# Fitting a minibinder to Evasin-4

A tyrosine sits where the acidic N-terminal stretch of Evasin-4, a chemokine-binding protein from the tick Rhipicephalus sanguineus, runs into a β-strand. Its ring offers a partner both a flat surface and a hydrogen-bonding hydroxyl, and our 91-residue minibinder starts out using both.

Target sequence: EVPQMTSSSAPDLEEEDDYTAYAPLTCYFTNSTLGLLAPPNCSVLCNSTTTWFNETSPNNASCLLTVDFLTQDAILQENQPYNCSVGHCDNGTCAGPPRHAQCW

Starting binder: QREVTREFDAEEIARELREESGLRDPRMLRWFARQIIRDVREGASASEIREAKEEVAREARRAGFSEEEVRRLLRARERVLDSRRRELLAQ

Here is the predicted structure of the unmutated complex.
Amino acid sequence: EVPQMTSSSAPDLEEEDDYTAYAPLTCYFTNSTLGLLAPPNCSVLCNSTTTWFNETSPNNASCLLTVDFLTQDAILQENQPYNCSVGHCDNGTCAGPPRHAQCW
Amino acid sequence: QREVTREFDAEEIARELREESGLRDPRMLRWFARQIIRDVREGASASEIREAKEEVAREARRAGFSEEEVRRLLRARERVLDSRRRELLAQ
């Protein structure tokens, strides 16, 4: 009988340089006083270092419902927070009722 | 705008898979974790990764996993993906 101590039952992860052992995933949101917001279509842009793709926000995630257009020029000139309304994602759509917030 | 980054690490995912599946073979757990990381690196969304479970099951069977091991790991895989998706997307 051959002892199983010489068996290569486990792959050697060290020899693969660990590039397959690690992956960052980055997603992009709007800042607000009520937390981070998904976009109005609840489709969050993400990047995996090799490609860009969209991910649907889960139900009840906070999302950007509306932006106050009257302050839009001030935001561009002064880089200041702007008025916005926050909703929640419902099957991929940002729905009310609105909550008022500041976004940036 | 704000970027949120989560890093997918095979040892951490394997530990989560162990916790969710109850299976203890570290080679099997790491194999599944590396499949998840490969899919994330290639840009598959969580939805696409979830929909690929039959393909992952075929690969696991080809790698010698039993049917029970495959079922437990697929269930654990879905739970780990859902948890990480919620952490990232439902801030």
């Amino acid at each position: 009988e051959v002892p199983q101590m010489t068996s290569s039952s486990a792959p050697d992860l060290e020899e693969e340089d660990d590039y397959t052992a690690y992956a960052p995933l980055t997603c992009y949101f709007t800042n607000s006083t009520l937390g981070l917001l998904a976009p109005p279509n609840c489709s969050v842009l993400c990047n995996s270092t090799t490609t860009w793709f969209n991910e649907t926000s889960p139900n009840n995630a906070s999302c950007l419902l509306t932006v106050d257009f009257l302050t839009q020029d001030a935001i561009l000139q002064e880089n200041q927070p702007y008025n916005c309304s926050v909703g929640h994602c419902d099957n991929g759509t940002c729905a009310g009722p609105p909550r008022h917030a500041q976004c940036w | 705008q704000r970027e949120v980054t989560r890093e997918f690490d095979a040892e951490e995912i394997a530990r989560e898979l162990r916790e969710e599946s109850g299976l203890r073979d570290p080679r099997m757990l790491r194999w599944f974790a590396r499949q998840i990381i490969r899919d994330v690196r290639e840009g598959a969304s969580a939805s696409e990764i979830r929909e690929a479970k039959e393909e992952v099951a075929r690969e696991a069977r080809r790698a010698g996993f039993s049917e029970e091991e495959v079922r437990r790991l697929l269930r654990a895989r879905e739970r780990v993906l859902d948890s990480r998706r919620r952490e990232l997307l439902a801030q």

That tyrosine is Y22. The binder's single strand pairs with the target backbone from A21 to F29, its second helix lies near target T20, and its fourth helix reaches target L25 and E55.

Nothing here is measured: the structures and the effects on binding are all computational predictions. Each variant is built from and compared with the reference, meaning the best design so far. Replacements are always in the binder.

## 1. Positions 7 and 85

With E to T at position 7 and R to Q at position 85, we'd expect far weaker binding than the reference's. Binder E7 normally hydrogen-bonds to target Y22, and binder R85 forms a salt bridge with target E55. Both replacements are shorter and neutral, but the variant has no reliable modeled placement, so neither can be singled out.

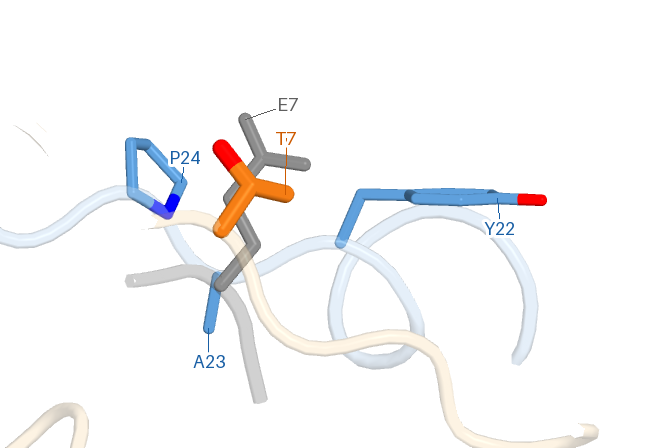
E to T at position 7, with the old side chain in gray, the new one in orange, and target Y22, A23 and P24 in blue. The close-ups each come from a single predicted structure, whose polar contacts are dashed; a bond that most other predictions lack is treated as absent in the text.

## 2. Positions 10, 27, 43 and 89

Combining A to N at position 10, R to A at 27, G to V at 43 and L to R at 89 gives what looks, in prediction, like a far worse binder. Binder L89 rests against target V44, E55 and P58, and a charge may suit that partly nonpolar patch poorly. The new arrangement is too uncertain to confirm this.

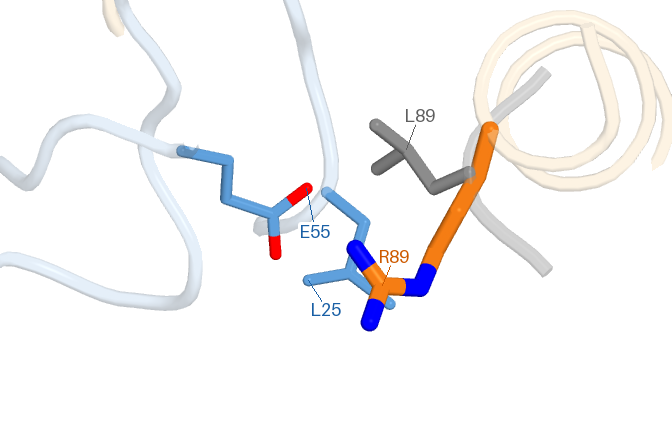
L to R at position 89 with target L25 and E55, the old binder overlaid on the new pose.

## 3. Position 7

Modeling suggests that with E to W at position 7, the binder retains its affinity. This strand position gives up its hydrogen bond to target Y22 and instead spreads across Y22, A23 and P24. The added surface may offset the lost bond, and the reference stays as it is.

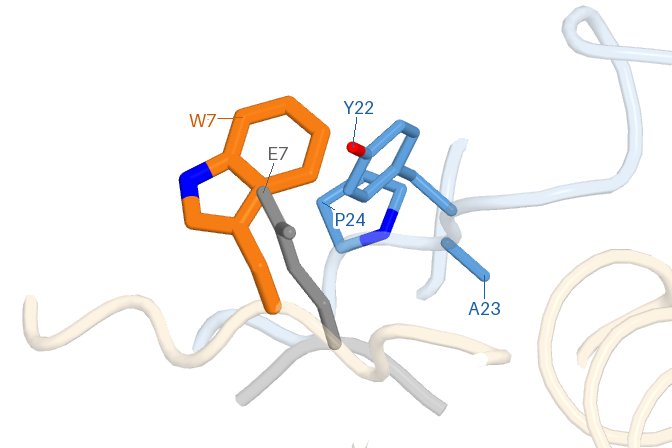
E to W at position 7 beside target Y22, A23 and P24.

## 4. Positions 27, 34, 41 and 91

For R to I at position 27, R to D at 34, R to F at 41 and Q to W at 91, we'd expect much weaker binding. In the reference's second helix, R34 hydrogen-bonds to target T20, and R41 to the backbone of target Y19 and Y22. Removing these donors, and positive charge near an acidic stretch, plausibly hurts, although no dependable complex emerges.

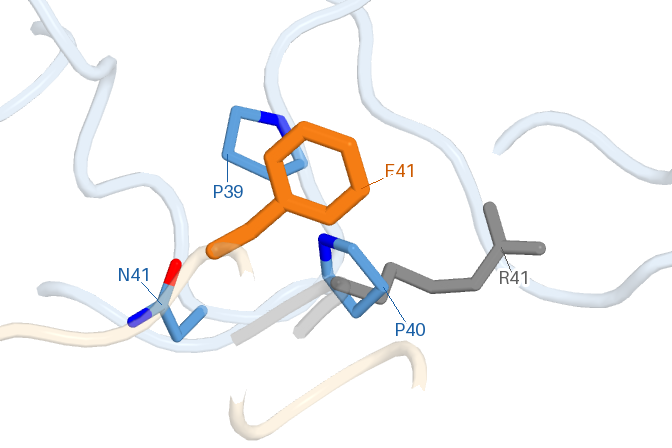
R to F at position 41 with target P39, P40 and N41, the old binder overlaid on the new pose.

## 5. Positions 4, 6, 34 and 90

The variant with V to W at position 4, R to Y at 6, R to Y at 34 and A to L at 90 looks like a far poorer binder in the model. Binder V4 and R6 pair with the backbone of target C27 and L25. Bulky rings might disturb that pairing, but the new contacts cannot be assigned.

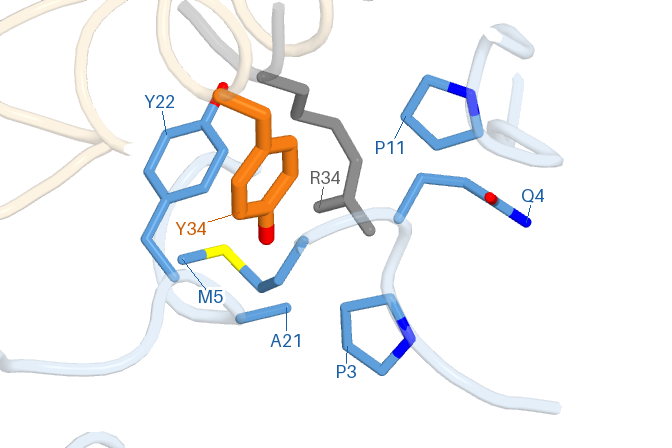
R to Y at position 34 with target residues including P11, A21 and Y22, the old binder overlaid on the new pose.

## 6. Positions 4, 7, 37 and 85

After V to M at position 4, E to I at 7, I to W at 37 and R to L at 85, modeling suggests a large loss of affinity. Binder I37 sits against target A21 and Y22, where tryptophan may be too big. Without a trustworthy structure, that remains a guess.

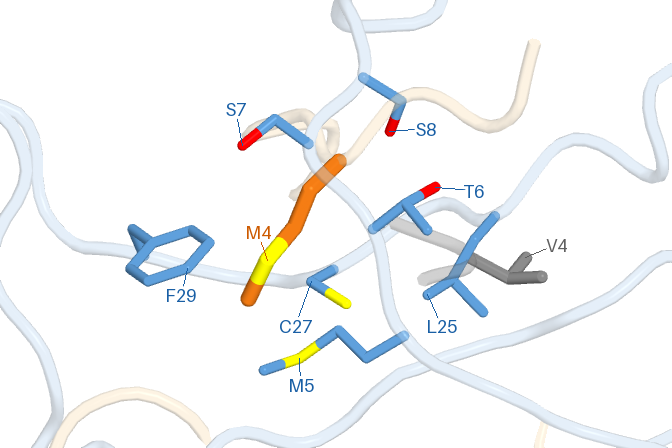
V to M at position 4 with target residues including L25, C27 and F29, the old binder overlaid on the new pose.

## 7. Position 85

With R to I at position 85, we'd expect stronger binding than the reference's. This fourth-helix position loses its salt bridge and now only grazes target E55, while the backbone of binder G43 gains a hydrogen bond to target S48. The contacts do not readily explain the gain, but the salt bridge appears dispensable. This variant becomes the reference.

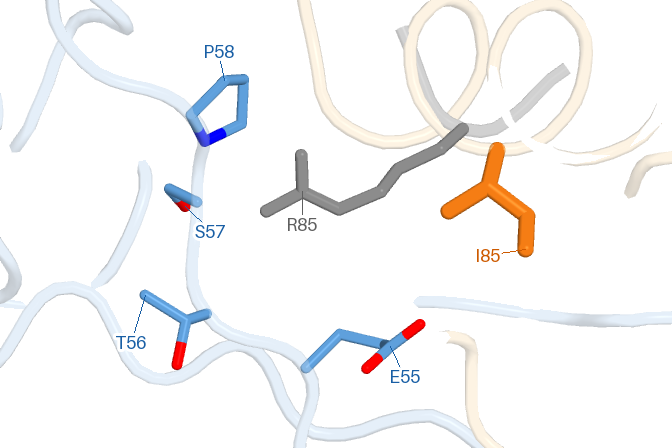
R to I at position 85 near target E55, T56, S57 and P58.

## 8. Positions 5 and 91

The variant with T to N at position 5 and Q to W at position 91 looks like a much worse binder in prediction. It changes a strand threonine that hydrogen-bonds to target T26 and a terminal glutamine that touches target L36. Asparagine favors strands less than threonine does, which may matter, but the binder's placement is unresolved.

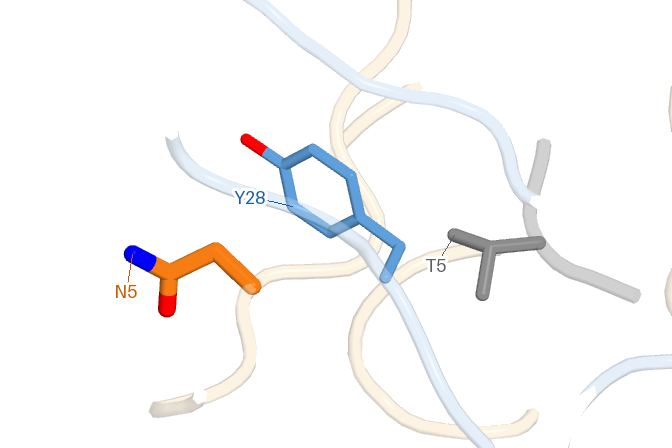
T to N at position 5 with target Y28, the old binder overlaid on the new pose.

## 9. Positions 28 and 46

Modeling suggests that with M to K at position 28 and A to F at position 46, the binder gains affinity. In the third helix, F46 keeps alanine's backbone hydrogen bond to target E55 and adds a ring against target L25, F53 and E55. Binder K28 only brushes target L13. Covering nonpolar surface is the likelier explanation, though neither replacement is tested alone. Both carry forward.

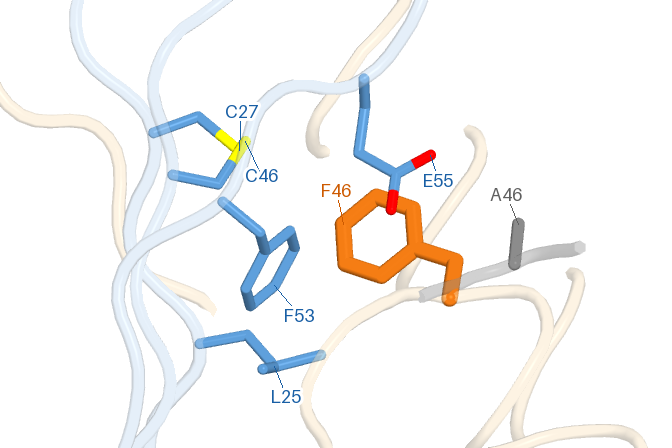
A to F at position 46 among target L25, C27, C46, F53 and E55.

## 10. Positions 9, 10, 85 and 90

For D to K at position 9, A to L at 10, I to E at 85 and A to G at 90, we'd expect tighter binding. Binder K9 lies against target Y22, which the aspartate hardly reached, and binder L10 keeps the backbone hydrogen bond and contact with target A21. Positions 85 and 90 remain peripheral. Lysine may also suit the target's acidity, but the credit cannot be divided. All four enter the reference.

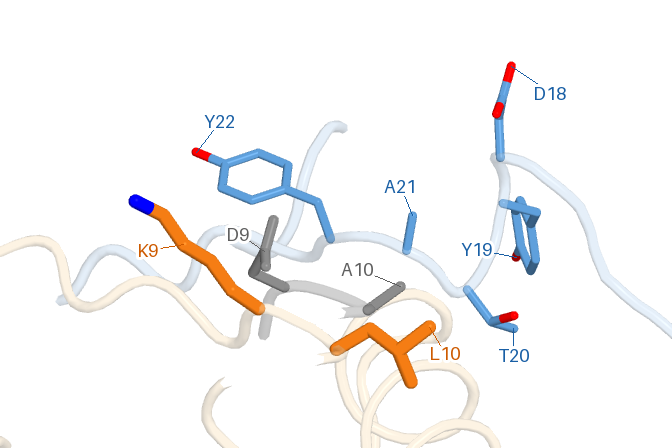
A to L at position 10 and D to K at position 9 beside target D18 through Y22.

## 11. Positions 7, 8, 37 and 63

With E to P at position 7, F to L at 8, I to V at 37 and A to L at 63, the modeled variant looks like a worse binder. Proline loses the hydrogen bond to target Y22. Binder L8 keeps its backbone pairing but lacks the phenylalanine's contact with target A23 and L25. Either loss could contribute, while binder V37 stays against target T20 and Y22.

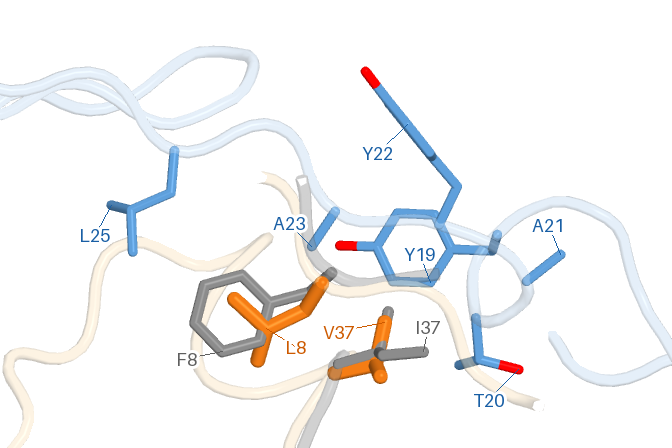
I to V at position 37 and F to L at position 8 with target Y19 through A23 and L25.

## 12. Positions 2 and 31

Modeling suggests that R to K at position 2 with W to F at position 31 leaves affinity about the same. Like arginine, lysine pairs with the backbone of target F29 and touches target L36. The smaller ring at 31 loses contact with target L13, apparently at little cost. Neither replacement is kept.

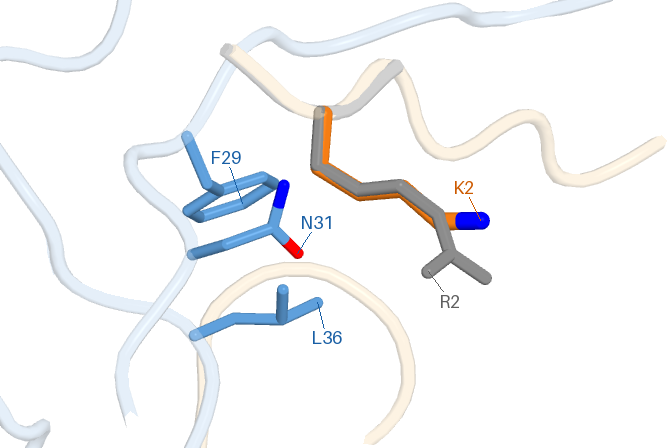
R to K at position 2 near target F29, N31 and L36.

## 13. Positions 44 and 89

For A to F at position 44 and L to H at position 89, we'd expect weaker binding. Loop position 44 scarcely meets the target either way. Histidine leaves target V44 and E55 for F29, S57 and A61, hydrogen-bonding to S57. Those contacts may be a poor trade for leucine's nonpolar fit, though its effect is not isolated.

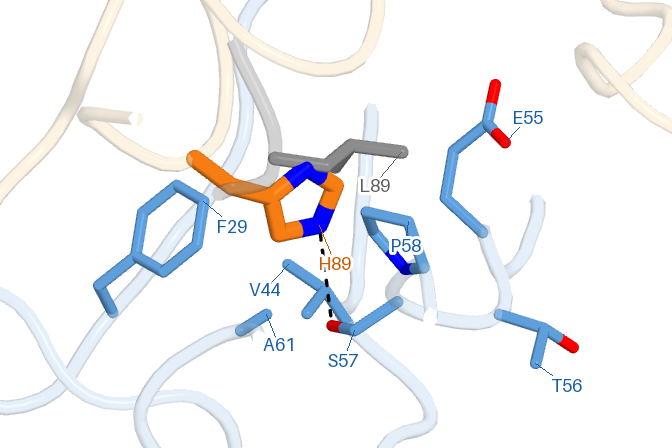
L to H at position 89 among target residues including F29, V44, S57 and P58.

## 14. Positions 2 and 8

The variant with R to K at position 2 and F to L at position 8 looks like a poorer binder in prediction. Position 2 keeps its contacts. Leucine still reaches target L25 but no longer nestles against A23, and binder E7 and K9 lose hold of target Y22. The ring may help seat this end of the strand.

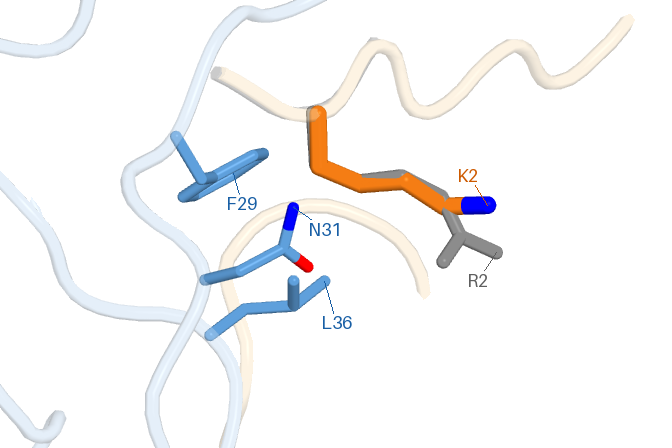
R to K at position 2 with target F29, N31 and L36.

## 15. Positions 8 and 41

After F to M at position 8 and R to A at position 41, modeling suggests a steep drop in affinity. Methionine keeps the backbone pairing but loses the close fit against target A23 and L25. Alanine cannot supply arginine's side-chain hydrogen bonds to the backbone of target Y19 and Y22. Loosening neighboring anchors together may explain the size of the drop.

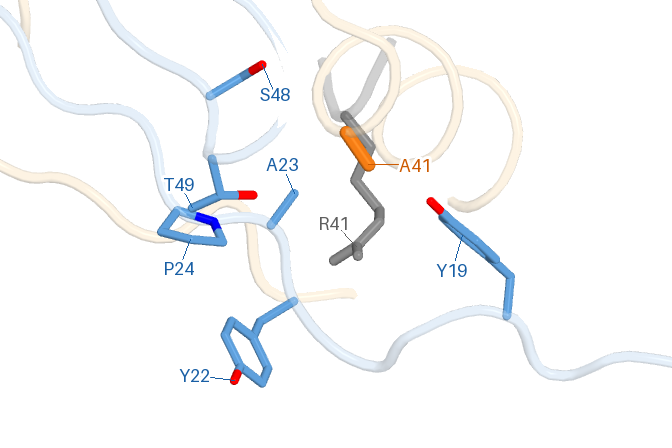
R to A at position 41 near target residues including Y19, Y22, A23 and S48.

## 16. Position 2

With R to K at position 2 alone, we'd expect binding on par with the reference's. The backbone bond to target F29 and the contact with target L36 both persist, which points to position 8 as the likely source of the loss in variant 14. The reference is unchanged.

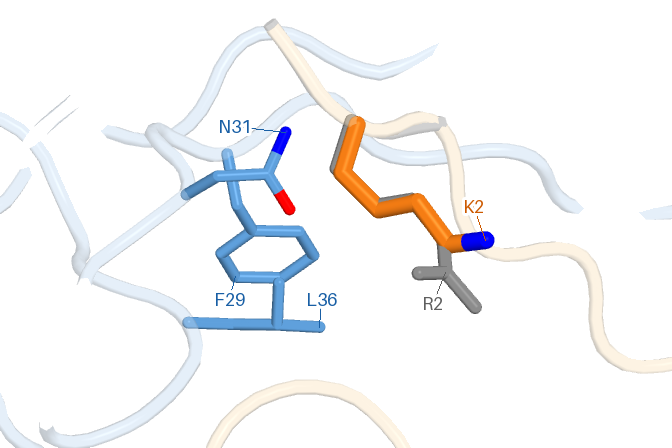
R to K at position 2 alongside target F29, N31 and L36.

## What Evasin-4 wants from a binder

The best design is variant 10, predicted to bind far better than the start. It carries K9, L10, K28, F46, E85 and G90.

Final binder: QREVTREFKLEEIARELREESGLRDPRKLRWFARQIIRDVREGASFSEIREAKEEVAREARRAGFSEEEVRRLLRARERVLDSRERELLGQ

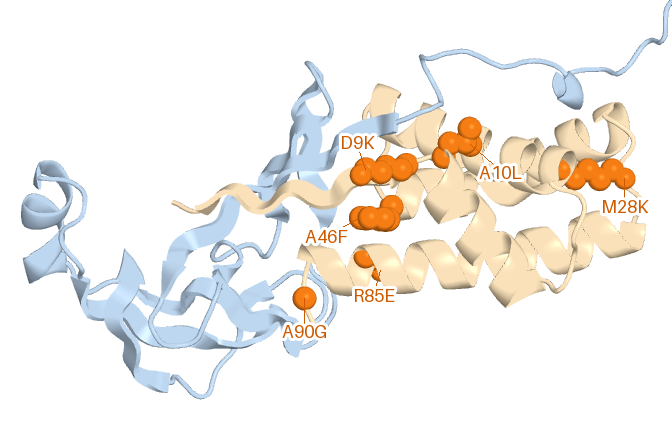
The final complex, with the target in pale blue, the binder in pale orange and side chains that differ from the start as orange spheres.

The predictions favor a binder whose positions 2, 4, 6, 8 and 10 pair with the target backbone from F29 to A21. Around that pairing, they favor phenylalanines at binder positions 8 and 46 against target L25, and leucine at 89 beside target V44 and P58. Near target Y22, the preferred design has lysine at 9 along the ring and arginine at 41 donating hydrogen bonds to the backbone. Most of these preferences are inferred from combined replacements.

There is room for lysine at binder position 2 and tryptophan at 7, and position 85 needs no salt bridge. The predictions argue against removing the ring at 8 and, more tentatively, against losing arginine at 41, placing polar residues at 89 or putting poor strand formers in the pairing strand.